Mutating a nanobody against Gallaecimonas FliT

The starting design is a 122-residue nanobody that sits against the N-terminal tail and neighbouring helices of its target, the flagellar protein FliT from Gallaecimonas. All structures and binding effects described here are computed, and none has been measured.

Target sequence: MTPPLKVQIDALARTLLASAKAREWLALARHDQTTAKLLDSLKPVPAELTAALANLKRAHQEAMALAEAEKQRLSGQINHVRDNQEGLRAYRQMEEIA

Starting nanobody: EVQLQASGGGFVQPGGSLRLSCAASGATSGMPLMGWFRQAPGKEREFVSAISTGGGPTHYYADSVKGRFTISRDNSKNTVYLQMNSLRAEDTATYYCAWWGPGRSGGTYLYWGQGTQVTVSS

Residues are numbered sequentially along each chain, not by an antibody scheme. The nanobody's framework residues F37, R45, F47 and W112 cover the target's tail, M1 to P4. Its P32 and L33 (CDR1), T58 (CDR2) and Y60 (framework) line the target helix running through V7, A11 and T15. CDR3 reaches from that helix to a second one bearing the target's R30, H31 and T34. Every mutation is in the nanobody and is judged against the working design, the best one so far.

What happens when G54R in CDR2 and G107F in CDR3 are made together? Predicted binding is improved, and both enter the working design. Where glycine only grazed the target, R54 lies against its A18 and forms a salt bridge with its E24. F107 trades a backbone hydrogen bond to the target's T34 for one to Q8, and its ring meets Q8, A11, L12 and T34. The pose also shifts, and neither mutation can be credited alone.

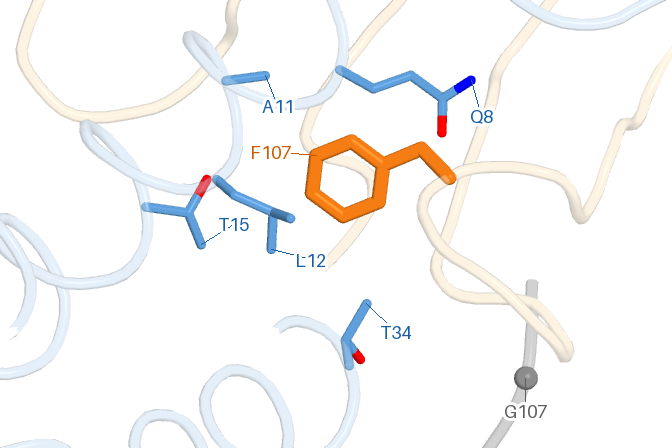
G107F near the target's Q8, A11, L12, T15 and T34, with the old binder laid onto the new pose, the old side chain in gray, the new one in orange and target residues in blue. These views use one predicted model apiece and draw its polar contacts as dashes; only those that persist from model to model count as bonds in the text.

What does T108S do in CDR3? Predicted binding is unchanged, so T108 stays. Threonine rests on the target's T2, whereas serine, a methyl group smaller, makes no lasting contact. That touch seems to count for little.

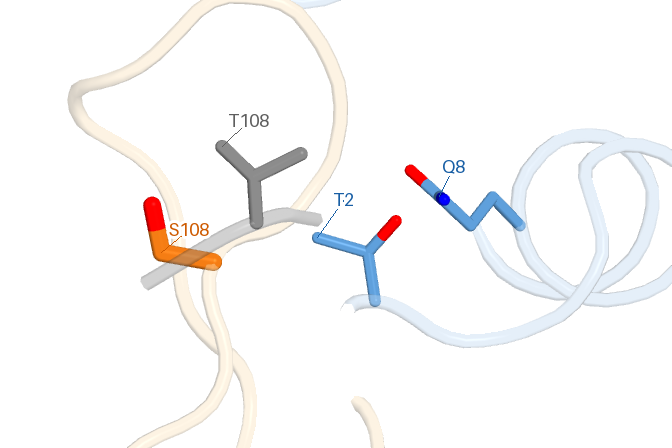
T108S with the target's T2 and Q8.

How does G55K in CDR2 fare? The design is far less likely to bind, by the model, and is dropped. G55 only brushes the target's A18, and with lysine the model cannot place the nanobody reliably. The loop may need glycine's flexibility or small size, but there are no contacts to check this against.

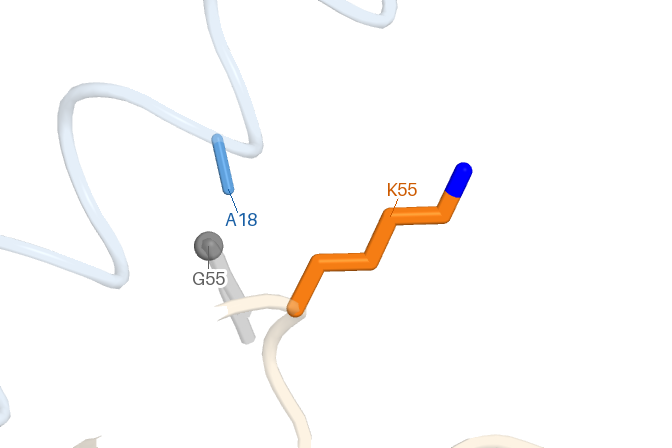
G55K near the target's A18, with the variant laid onto the earlier design's pose.

What follows from F107D in CDR3? Predicted binding stays about level, and F107 is retained. Aspartate gives up the ring's contacts with the target's Q8, A11, L12 and T34. Meanwhile the nanobody's G30 gains a backbone hydrogen bond to the target's H31, and its F37 returns to the target's T2 and P3. These may compensate; either way, the ring appears dispensable here.

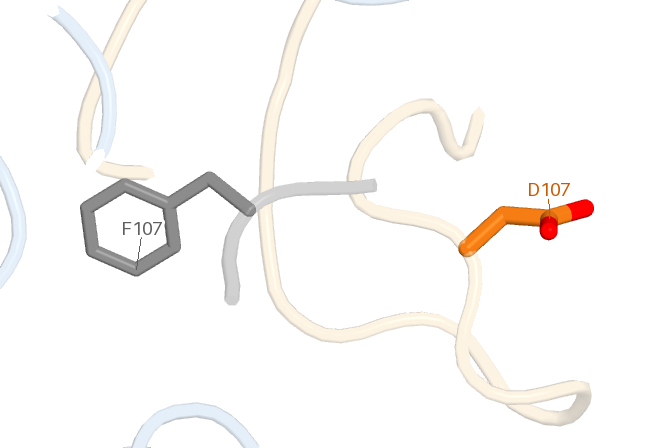
F107D with the old binder laid onto the new pose and no target residue close enough to be drawn.

What is the effect of G106A, one position earlier? The model sees little difference in binding, so G106 remains. Both residues only skim the target's Q8, T34 and L38. The nanobody's S105 gains a backbone hydrogen bond with the target's L38, without evident benefit.

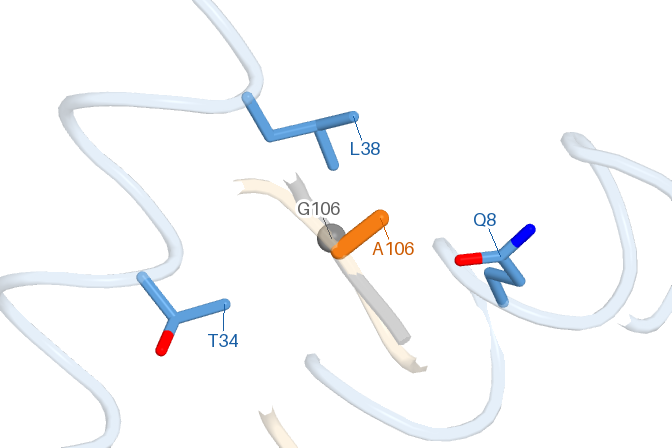
G106A with the target's Q8, T34 and L38.

What about P32I in CDR1? This design is predicted to bind more tightly and becomes the working design. Proline had come to make only glancing contact with the target's T15, while isoleucine settles against A11 and H31. Its branched, nonpolar side chain plausibly fills the space between the two helices. The nanobody's F37 also regains the target's T2 and P3, though its L33 leaves V7 and its F107 leaves Q8.

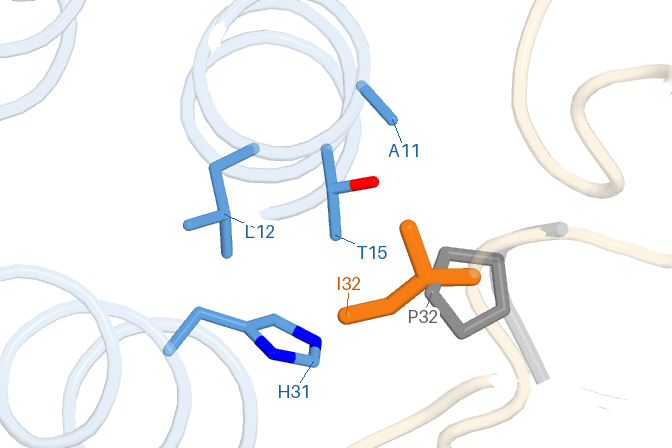
P32I with the target's A11, L12, T15 and H31.

How does the design respond to W100T in CDR3? Predicted binding is sharply reduced, and W100 is kept. Tryptophan spans the target's P3, Q8 and L12, and with threonine no dependable pose emerges. The broad ring probably anchors CDR3 across a surface that a short side chain cannot cover.

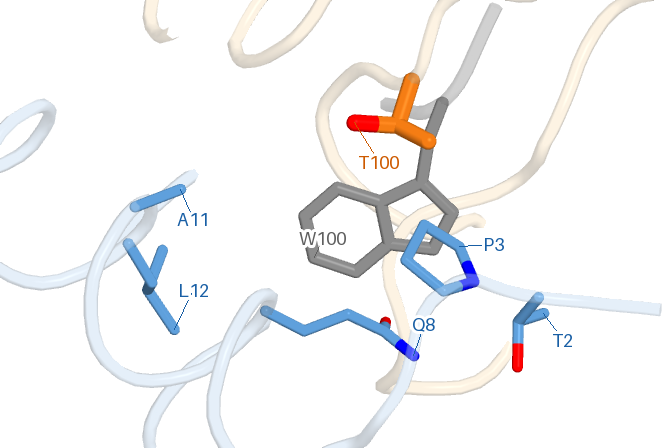
W100T with the target's T2, P3, Q8, A11 and L12.

What does G106W bring to CDR3? Predicted binding is much weaker, so the mutation is discarded. In the working design, G106 now hydrogen-bonds through its backbone to the target's T34. Tryptophan loses that bond and leans on L38 instead, while the nanobody's F47 and F107 lose the target's V7 and K37. Since alanine was tolerated earlier, bulk is the likely problem.

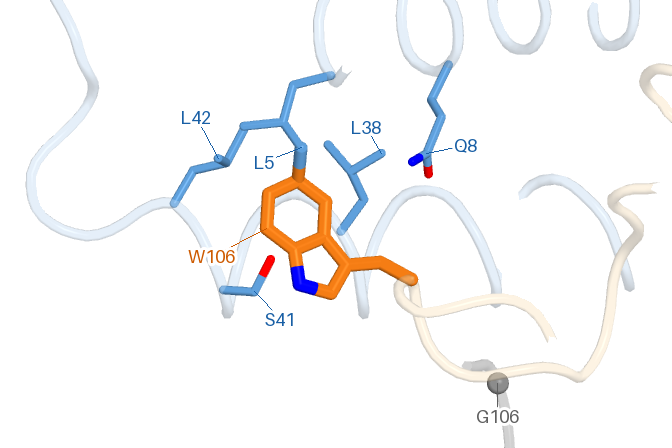
G106W with the target's L5, Q8, L38, S41 and L42, the old binder laid onto the new pose.

What comes of P102S in CDR3? The design is more likely to bind, by the model, and S102 is carried forward. Proline lies against the target's R30 and H31. Serine keeps the R30 contact and adds hydrogen bonds to H31 and T34, suggesting that this polar patch suits a small hydroxyl-bearing residue.

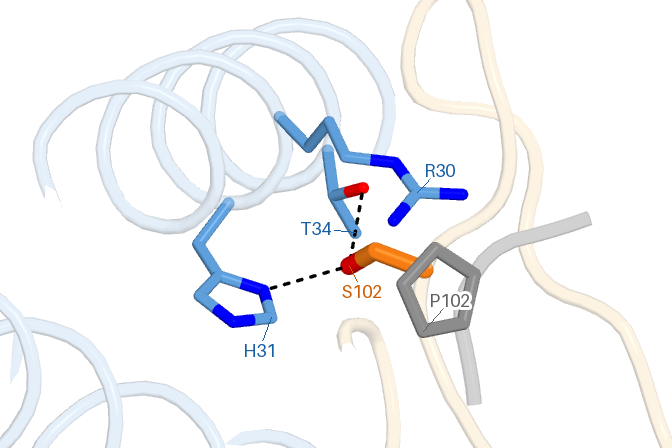
P102S with the target's R30, H31 and T34.

How does S52T play out in CDR2? Predicted binding is stronger, and T52 joins the working design. Serine has no consistent contact, but threonine reaches the target's A11, probably thanks to its extra methyl group. The nanobody's Y60 also gains a hydrogen bond to the backbone of that alanine.

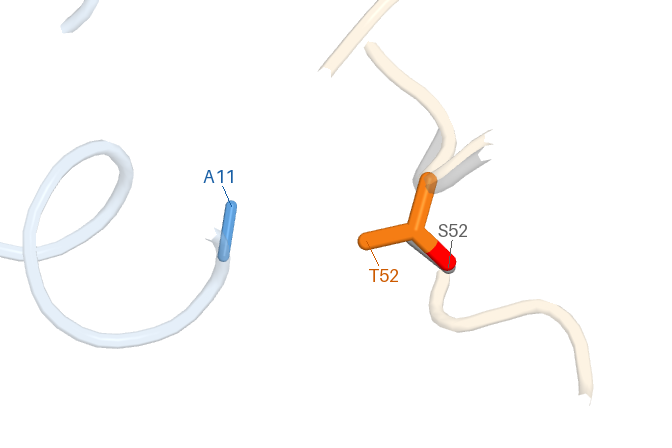
S52T with the target's A11.

What if S102P now restores the original CDR3 proline? The design is predicted to bind more weakly, so S102 stays. Proline touches the target's R30 and H31 but cannot supply serine's hydrogen bonds to H31 and T34. The nanobody's S29 also loses its bond to the target's R30. The reversal supports the case for serine in a second background.

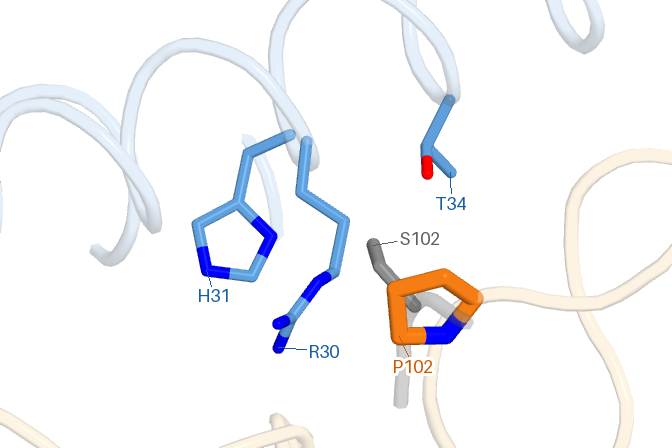
S102P with the target's R30, H31 and T34.

What do T52I in CDR2 and S102Q in CDR3 do as a pair? Predicted binding is greatly reduced, and neither is adopted. I52 extends from the target's A11 to R14, while Q102 hydrogen-bonds to T34 and to the backbone of R30 and H31. CDR2 gains further contacts, but in CDR1, S29 loses the target's R30 and I32 loses T15 and H31. The larger side chains may displace CDR1, although the contacts do not readily explain so big a drop or show which mutation is responsible.

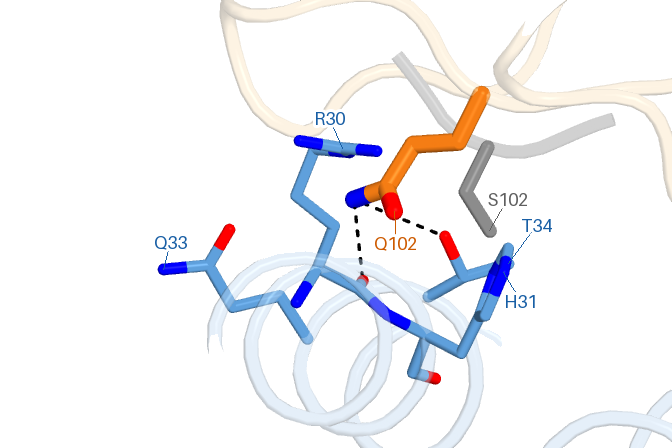
S102Q with the target's R30, H31, Q33 and T34.

And I32Q in CDR1 combined with G106H in CDR3? By the model, binding becomes far less likely, and the working design stands. I32 had nestled among the target's A11, T15 and H31, with G106 bonded to T34; the variant has no trustworthy pose. Added polarity at 32 or bulk at 106 could be the cause, and this design cannot separate them.

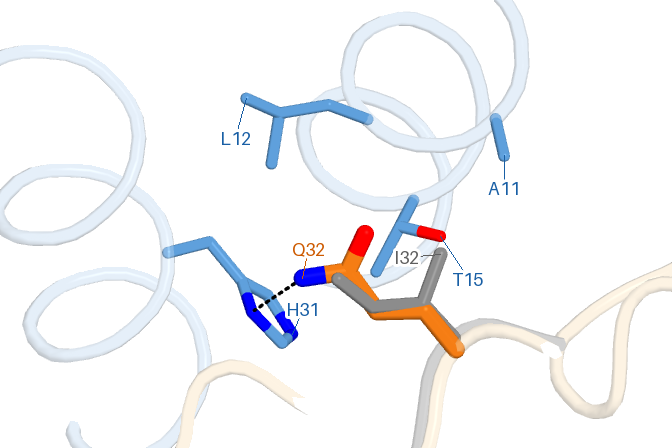
I32Q with the target's A11, L12, T15 and H31.

What does S105A do in CDR3? Predicted binding is essentially unchanged, and S105 is left in place. Serine and alanine alike sit at the fringe of the target's Q33 and K37, so the hydroxyl appears to contribute little.

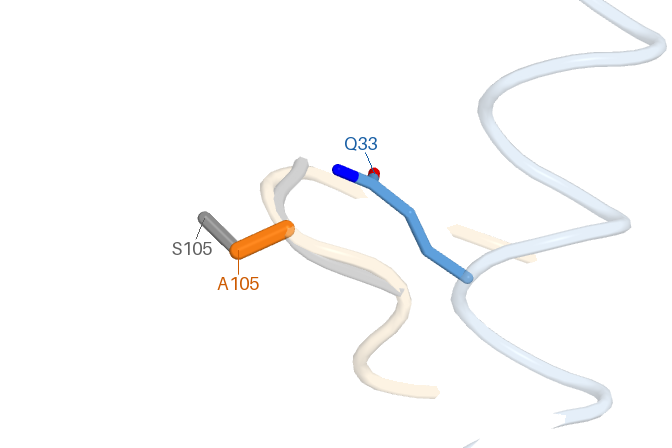
S105A with the target's Q33.

How does T108P in CDR3 turn out? Predicted binding is improved, and the working design takes P108. Threonine by now scarcely reaches the target's T34, whereas proline presses against T34 and K37. The nanobody's S102 and G103 gain backbone hydrogen bonds to the target's R30, and its F47 meets P3. Proline's rigid ring may hold the loop in a shape that fits this helix.

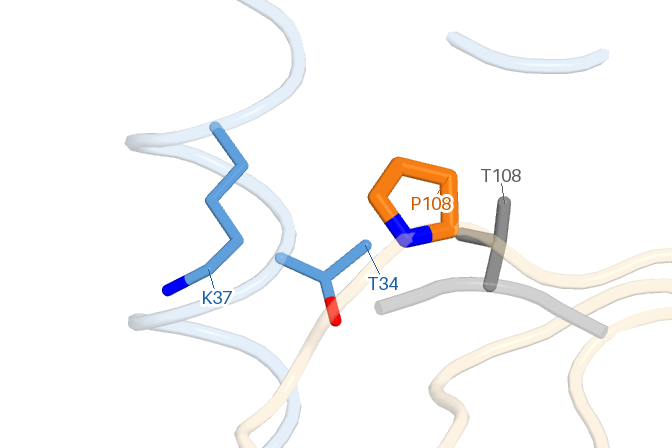
T108P with the target's T34 and K37.

What results from S29Q in CDR1? The design is about as likely to bind, by the model, and S29 is kept. Serine hydrogen-bonds to the target's R30, while glutamine hovers near A27, R30 and H31. That bond seems to be optional.

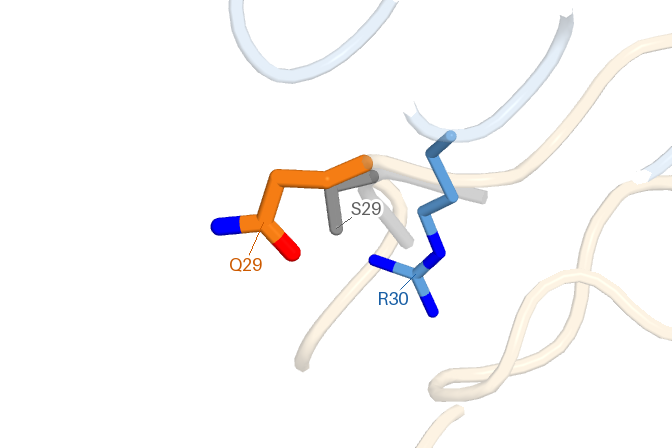
S29Q with the target's R30.

The best design overall carries P32I, S52T, G54R, P102S, G107F and T108P. It is predicted to bind much more tightly than the starting design, with a confidently modelled interface.

Final nanobody: EVQLQASGGGFVQPGGSLRLSCAASGATSGMILMGWFRQAPGKEREFVSAITTRGGPTHYYADSVKGRFTISRDNSKNTVYLQMNSLRAEDTATYYCAWWGSGRSGFPYLYWGQGTQVTVSS

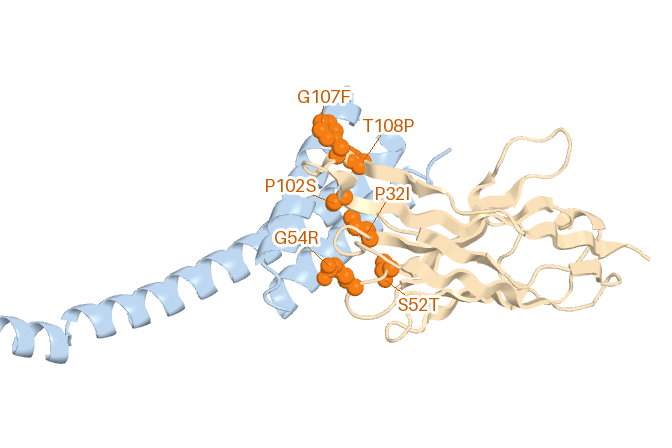
The whole final complex, with the target in pale blue, the nanobody in pale orange and the side chains that differ from the start as orange spheres.

Against this target, the predictions favor a large aromatic residue at nanobody position 100, over the target's P3 and Q8, and branched residues around the target's A11: isoleucine at 32 and threonine at 52. Along the target's helix from R30 to K37, they favor a small hydrogen-bonding serine at 102 and proline at 108. The nanobody's R54 pairs with the target's E24, and its F37, F47, Y60 and W112 cover the tail and first helix, though none was tested alone. Nanobody positions 29, 105 and 107 tolerate the substitutions tried. The predictions argue against shrinking W100, placing lysine at 55, putting a bulky residue at 106, or enlarging 52 and 102 together.